The target is a LuxR family two component transcriptional regulator from Flavobacterium croceum.

Target sequence: MNNIQKNIVVVDDFLIVRKGVELIVKESLPLCNLFFAKTYDEVLEVLKTIKVDLVLLDINMYGEENVLIMSQIKALQTKCKILVFTSYDEKKYGVRYVKNGADGFINKLSTDQELLSAILSVLNKGSYYSDTLKNLLVKLNDEREESDTVLLDKLSNREFEIYNLLINGYGNLEISNKLNIHMSTVSTLKNRLFKKLKVYNIVELLEFAQKQSNL

Starting minibinder sequence: SRKSDMYWFYRILKSKKGKELKEYIKKEINNEKLDELLKKIAEKIKKGEIDEEFYNLMEDAVKLLIKNIK

Predicted complex (target, then binder):
């Protein structure tokens, strides 16, 4: 008989999402204690104060993706589970999130029942992944390393690194040396990145980057 | 994103939890303009009138919600 209550932190910058999750979870999972955070710093402060069994995590708060938060959570509490809760496409982002510490992925467009099932699965079984993501993860385990089996329609960590280096003015040779990959691989990933972002040259990439407003 | 926020908001308002959500918003964000928008949105949902005016009301409501959260 499990008498242990579970502590869940719900992390989202929109009050309607936080309250909506509370309404869904409180009705069906009364033994779960809910805590709320609207910034990543608040999440980390909660983790320093109480034991957290699950973080329901919006990885894209304030219009910016922050995969680093997942490693920070795991560093504070190694057994804390992370269920990523986002509007982003699982096929495109799910592998990246799992590689950075996610234990599961649920889309914000999921049903109430799917959300409840995801929470329970992560709490009881340690993970929650769609059949699509499980298949992708199995295929990646059959490959020996991070590879240029880039999930072109899924921004790889390498594509993201190349994107950032390009927008900071690095050329292909500099990128090749910095990431320790062949120049042909840089060119391939760059072309795939350009295609996915629907840009045709570096000027358009810089314009795209400026709209993301990291400066 | 704003689109994601609007979709989540619509989804909960349409559900059996919509009444409780509206009561929470009125309590936490004492804003007459938002209250008026929520009433109009609720009537449109009740009538099944998911038209351009509905989406404009939702967008205005989300803007006010975001503005009043800070």
């Amino acid at each position: 008989m499990n008498n242990i209550q579970k502590n869940i932190v719900v992390v989202d910058d929109f009050l309607i999402v936080r309250k909506g999750v509370e309404l869904i979870v409180k009705e069906s999972l009364p033994l779960c204690n809910l805590f709320f955070a609207k910034t990543y710093d608040e999440v980390l402060e909660v983790l320093k104060t109480i034991k957290v069994d699950l973080v329901l995590l919006d990885i894209n708060m304030y219009g910016e993706e922050n995969v680093l938060i997942m490693s920070q959570i795991k560093a504070l509490q190694t057994k804390c589970k992370i269920l990523v809760f986002t509007s982003y496409d699982e096929k495109k982002y799910g592998v990246r999130y799992v590689k950075n510490g996610a234990d599961g992925f649920i889309n914000k467009l999921s049903t109430d029942q799917e959300l409840l099932s995801a929470i329970l699965s992560v709490l009881n079984k340690g993970s929650y992944y769609s059949d699509t993501l499980k298949n992708l993860l199995v295929k990646l385990n059959d490959e020996r390393e991070e590879s240029d089996t880039v999930l072109l329609d899924k921004l790889s960590n390498r594509e993201f690194e190349i994107y950032n280096l390009l927008i900071n003015g690095y050329g292909n040779l500099e990128i090749s040396n910095k990431l320790n990959i062949h120049m042909s691989t840089v060119s391939t990933l760059k072309n795939r990145l350009f295609k996915k972002l629907k840009v045709y040259n570096i000027v358009e990439l810089l314009e795209f980057a400026q709209k993301q407003s990291n400066l | 994103s704003r689109k994601s926020d609007m979709y989540w908001f619509y989804r909960i308002l349409k559900s059996k939890k919509g009444k409780e959500l509206k009561e929470y918003i009125k309590k936490e964000i004492n804003n007459e303009k938002l209250d008026e928008l929520l009433k109009k949105i609720a009537e449109k949902i009740k009538k099944g009138e998911i038209d351009e005016e509905f989406y404009n009301l939702m967008e205005d409501a989300v803007k006010l919600l975001i503005k009043n959260i800070k």

Every structure here is a prediction, and every statement about binding is drawn from those predictions, with nothing measured.

What happens when the starting binder takes I12M/L64I, in its first and fourth helices?

Result: Predicted binding is stronger, and this design becomes the current lead. The binder's I12 lay against the target's G20 and I24, whereas M12 lies against G20 and L23. Glycine leaves room on a helix surface, which a flexible methionine may fill well. Binder position 64 has no lasting contact with the target as either residue, but the edits come together, so neither can take the credit alone.

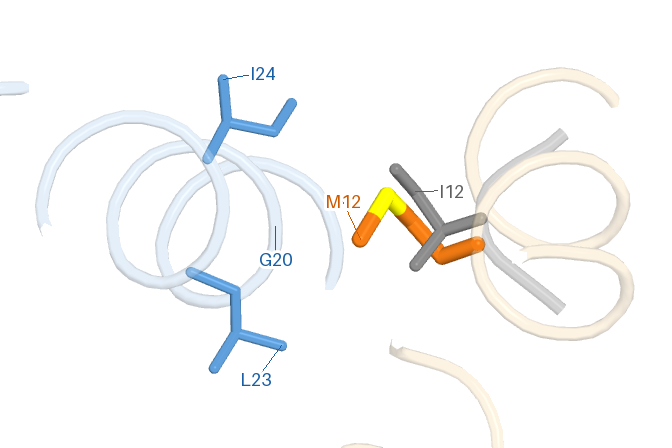
I12M near the target's G20, L23 and I24, with the old side chain gray, the new one orange and target residues blue. Throughout, dashed lines are the polar contacts of just the one model drawn; the text follows the consensus of the predictions, so the two can differ.

How does the current lead respond to L65Y, in the fourth helix?

Result: Predicted binding is far weaker, and the edit is dropped. The binder's L65 rested against the target's F14 and I16, while the tyrosine variant cannot be placed on the target with confidence. A rigid ring with a polar tip may be too much for this hydrophobic spot.

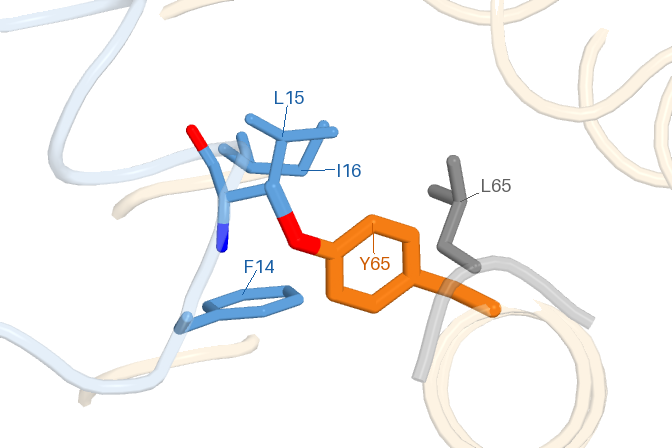
L65Y with the target's F14, L15 and I16.

What does D5N/Y24R do, with one edit in each of the first two helices?

Result: The pair makes predicted binding much weaker and is set aside. The binder's D5 touched the target's F14 and sat near its similarly charged D12, and the binder's Y24 leaned on the target's L15 and K19. The variant has no reliable modelled position. Arginine might be repelled by the target's K19, but this step cannot separate the edits.

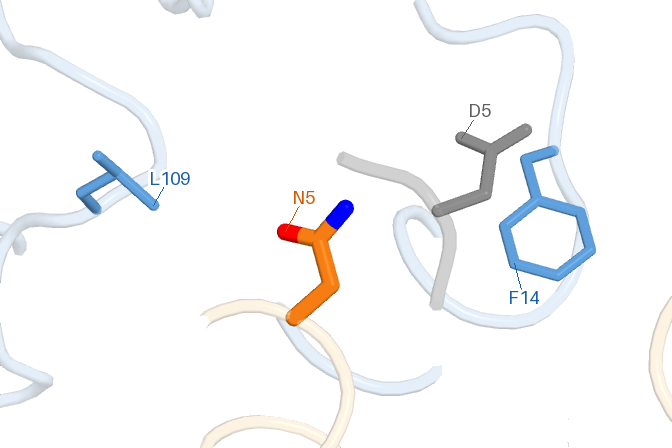
D5N, from the variant overlaid on the earlier design's pose, with the target's F14 and L109.

Next comes Y7M/K70F, in the first helix and at the binder's very end. How does it compare?

Result: Predicted binding is weaker, so the current lead stands. The binder's M7 keeps the contact Y7 had with the target's L109. The backbone hydrogen bond from the binder's K70 to the target's K38 disappears, and F70 only grazes the target's Y62. New polar contacts elsewhere, including a salt bridge from the binder's D5 to the target's K108, evidently do not compensate.

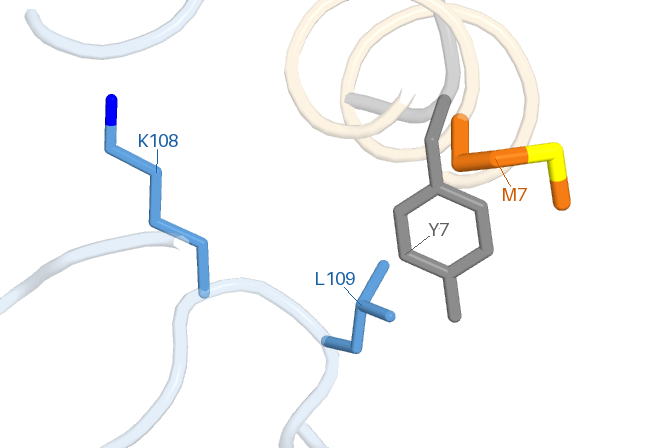
Y7M beside the target's K108 and L109.

Suppose the first helix takes M12V. What follows?

Result: Predicted binding becomes far weaker, and M12 stays. Valine still meets the target's G20 but no longer reaches L23, and new contacts with the target's S87 and K108 do not rescue it. Across valine, isoleucine and methionine, the likely lesson is that this position needs reach along the target's helix.

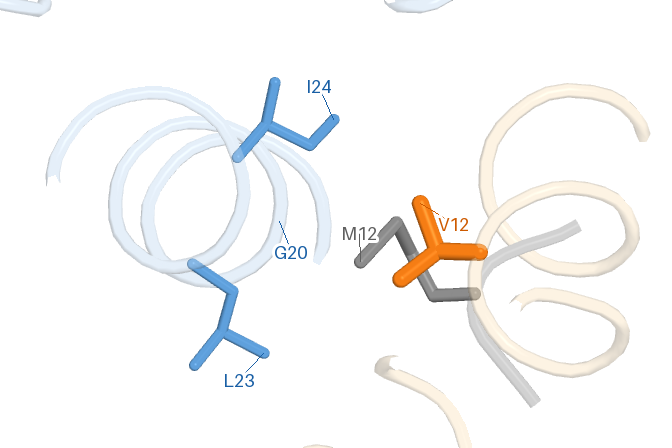
M12V with the target's G20, L23 and I24.

What about I69E, in the binder's tail?

Result: The edit gives stronger predicted binding and joins the current lead. The binder's I69 touched the target's F14, while E69 lies along L15 and forms a salt bridge with R18. Glutamate plausibly suits this edge of the hydrophobic patch because its carbon stem can cover a leucine while its charged end meets an arginine.

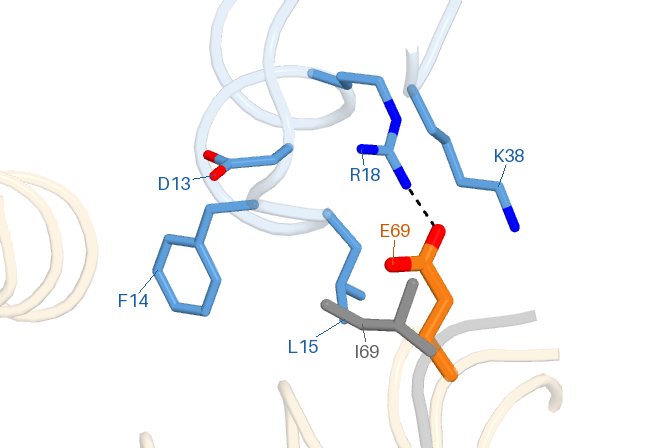
I69E among the target's D13, F14, L15, R18 and K38.

Back in the first helix, what is the effect of D5L?

Result: Predicted binding is weaker, and the edit is not kept. Leucine removes the charge near the target's D12 and touches I16 as well as F14, which looks attractive. However, the binder's Y7 and W8 lose their hydrogen bonds to the backbone of the target's L109 and K108, and W8 trades contact with the target's I24 for I16. The larger hydrophobic residue may be nudging these neighbors out of place.

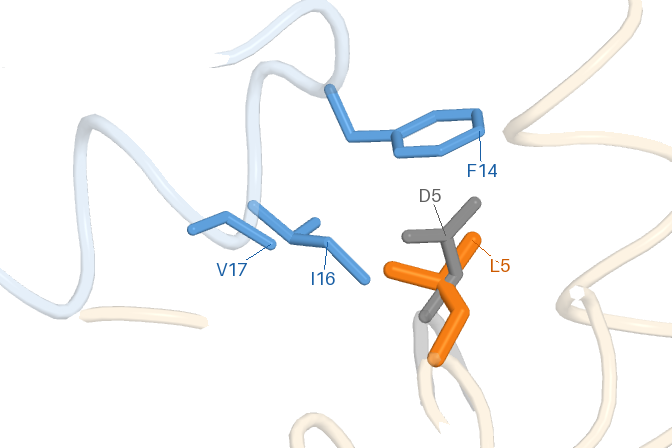
D5L with the target's F14, I16 and V17.

How does S4N/E69I fare, changing the first helix and the tail together?

Result: Predicted binding is much weaker, and both edits are discarded. The binder's S4 only brushed the target's S87 and K108, while N4 settles against S87. I69 keeps the contact with the target's L15 but cannot pair with R18. The binder's Y7 also loses its hydrogen bond, and its L65 and I66 lose contact with the target's L15 and F14, respectively. Undoing the previous gain probably contributes, though asparagine may share the blame.

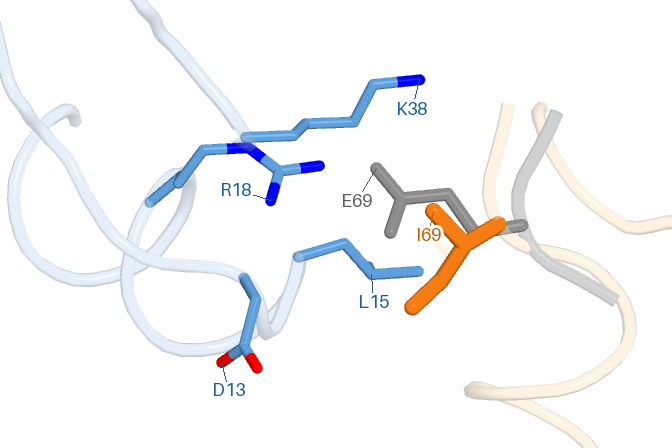
E69I with the target's D13, L15, R18 and K38.

Does K17R, in the second helix, make a difference?

Result: Predicted binding is about the same, so K17 remains. Both residues lie across the target's L23 and I24 and form a salt bridge with E27. Arginine adds another with the target's D112, perhaps worth little because exposed charges are already well served by water.

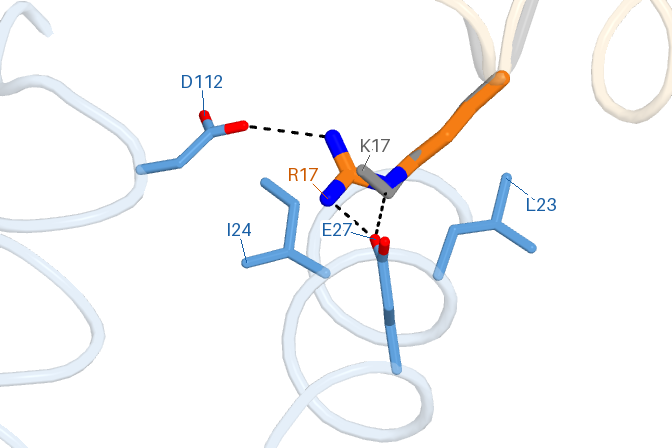
K17R near the target's L23, I24, E27 and D112.

One turn along the same helix, what comes of L21M?

Result: There is no real change in predicted binding, and the current lead keeps L21. Methionine touches the target's I16 and K19 just as leucine does, and the binder's M12 picks up a contact with I16. Either hydrophobic side chain seems adequate here.

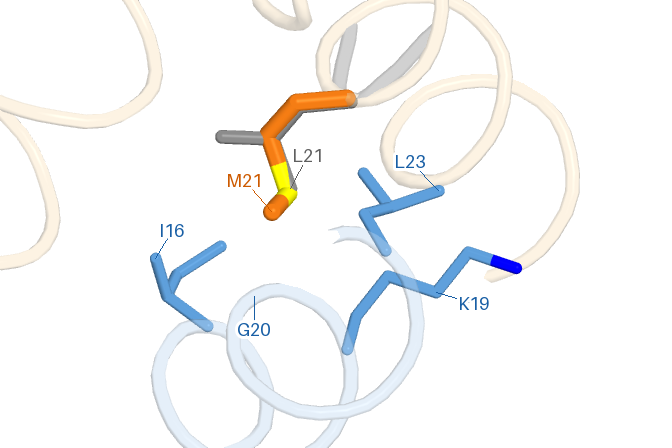
L21M with the target's I16, K19, G20 and L23.

And if the first helix takes F9L?

Result: Predicted binding is stronger, and the edit is carried into the current lead. Leucine contacts the target's I16 as phenylalanine did, while the salt bridge from the binder's K16 to the target's E27 is lost. These contacts do not explain the gain, although a smaller side chain might fit more easily around I16.

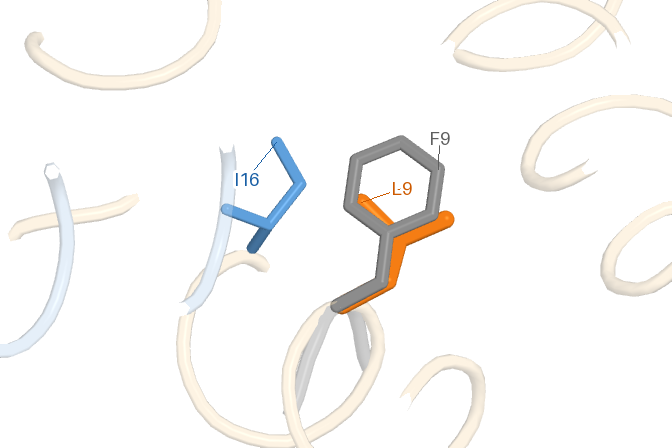
F9L beside the target's I16.

What does L65Q bring to the fourth helix?

Result: It brings weaker predicted binding, and L65 is retained. The binder's leucine now spans the target's F14, L15 and I16, but glutamine misses L15, and the binder's D5 ends up near another negative charge, the target's D13. Together with the tyrosine outcome, this suggests a site that prefers a compact, wholly nonpolar side chain.

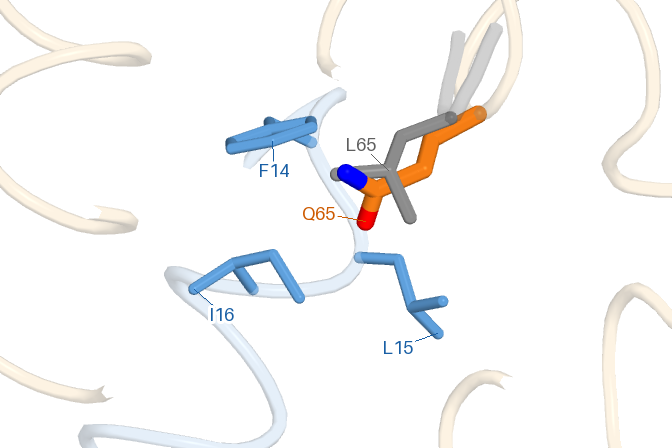
L65Q with the target's F14, L15 and I16.

At the very start of the binder, how does S1K behave?

Result: Predicted binding holds about level, and the edit is left out. Serine only skims the target's S87, and lysine skims N60 and S87. This loose end probably has too little contact for the choice to matter.

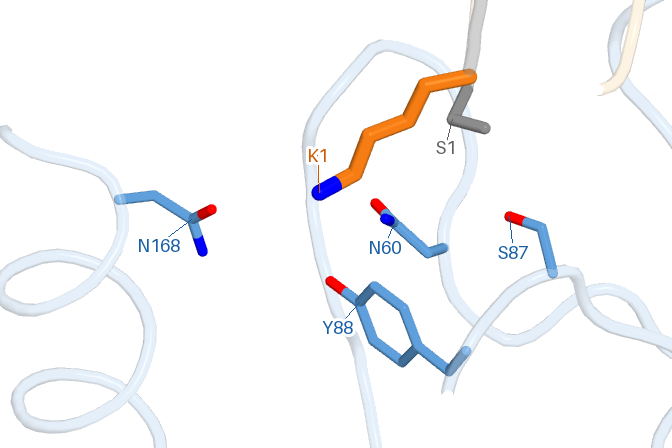
S1K with the target's N60, S87, Y88 and N168.

What happens with D5W/Y7L, both in the first helix?

Result: Predicted binding comes out weaker, so neither edit is adopted. Tryptophan keeps the contact with the target's F14 and removes the charge near D12. The binder's L7 still touches the target's L109, but it has no hydroxyl and loses tyrosine's hydrogen bond to that residue's backbone. The binder's V62 also parts from the target's F14. Added bulk, the missing bond or both could be responsible.

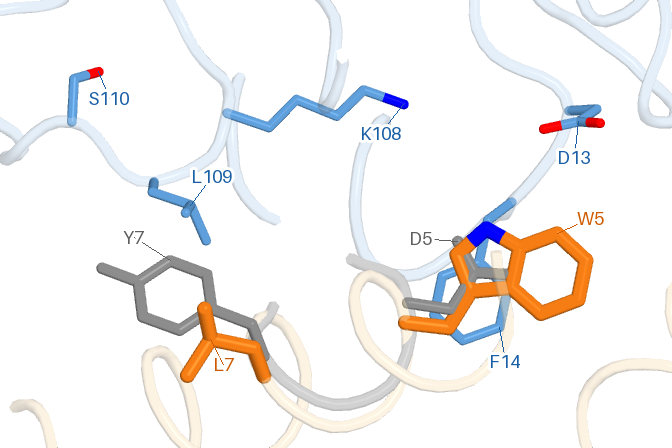
Y7L and D5W with the target's D13, F14, K108, L109 and S110.

How does S4A, early in that helix, compare with the current lead?

Result: Predicted binding is essentially unchanged, and S4 stays. Alanine rests against the target's K108 as serine does, so the hydroxyl appears dispensable.

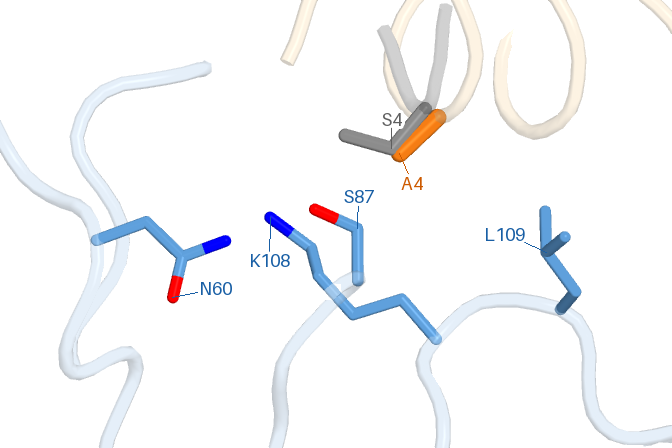
S4A with the target's N60, S87, K108 and L109.

What does D5N do on its own?

Result: It leaves predicted binding about where it was and is not carried forward. Asparagine keeps the contact with the target's F14 and removes the charge near D12, so that repulsion seems to cost little. This also points to Y24R as the likelier cause of the large loss with D5N/Y24R, although the current lead has changed since that step.

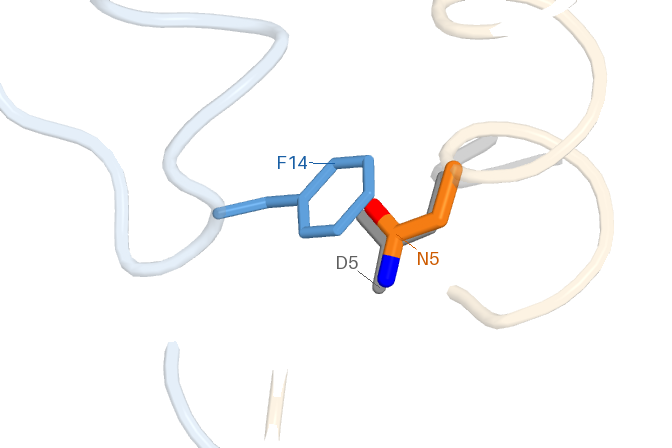
D5N beside the target's F14.

In the second helix, what follows from I25H?

Result: Predicted binding is far weaker, and the edit is rejected. The binder's I25 pressed against the target's I16, while histidine holds no consistent contact with the target. A flat, polar ring is probably a poor substitute in the hydrophobic cluster around I16.

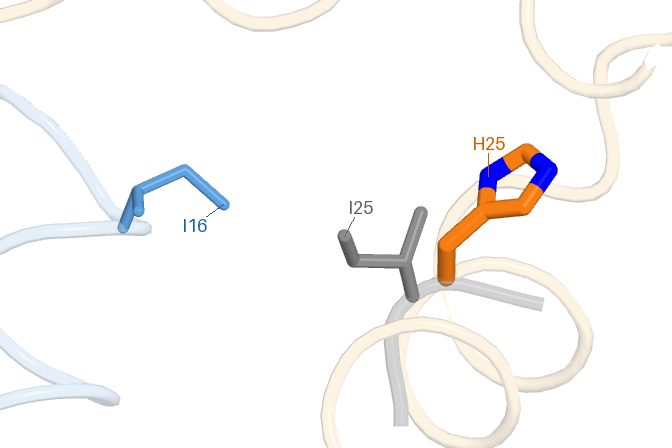
I25H beside the target's I16.

The best design overall carries F9L/I12M/L64I/I69E. Its predicted binding is far stronger than that of the starting design, and its interface is modelled with confidence.

Final sequence: SRKSDMYWLYRMLKSKKGKELKEYIKKEINNEKLDELLKKIAEKIKKGEIDEEFYNLMEDAVKILIKNEK

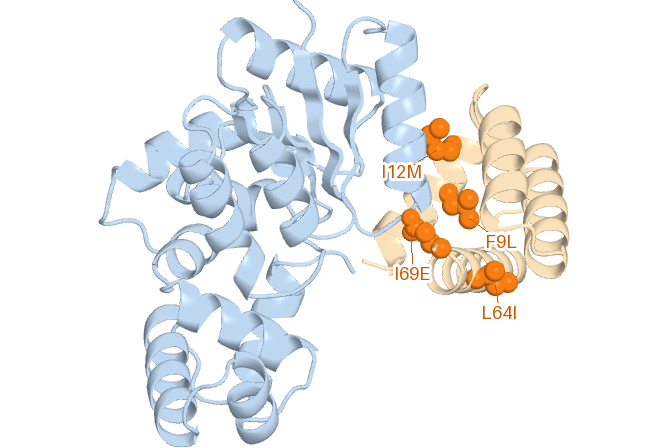
The whole final complex, with the target pale blue, the binder pale orange and side chains that differ from the start as orange spheres.

The predictions favor a binder that covers the target's hydrophobic stretch from F14 to I24. The binder's L9, L21, I25 and L65 surround the target's I16, and its V62, L65 and I66 cover F14. Medium-sized nonpolar side chains suit these positions, with leucine preferred to phenylalanine at 9 and methionine tolerated at 21. Binder position 12 favors a long side chain that spans the target's G20 and L23. The binder's W8, never edited, lies against the target's V17, G20, V21, I24 and F85.

Around this core, the models place polar contacts. The binder's Y7, W8 and R11 hydrogen bond to the target's backbone from K108 to S110, and R11 pairs with the target's D112. Lysine or arginine at binder position 17 meets the target's E27, and glutamate is favored at 69, opposite the target's R18. Small residues serve at binder position 4, and aspartate or asparagine at 5.

The predictions argue against tyrosine or glutamine at binder position 65, histidine at 25, valine at 12 and leucine at 5. Replacing the binder's Y7 or Y24 also looks risky, though both were changed only alongside other edits. Adding a salt bridge or removing a nearby repulsion does not by itself promise stronger predicted binding.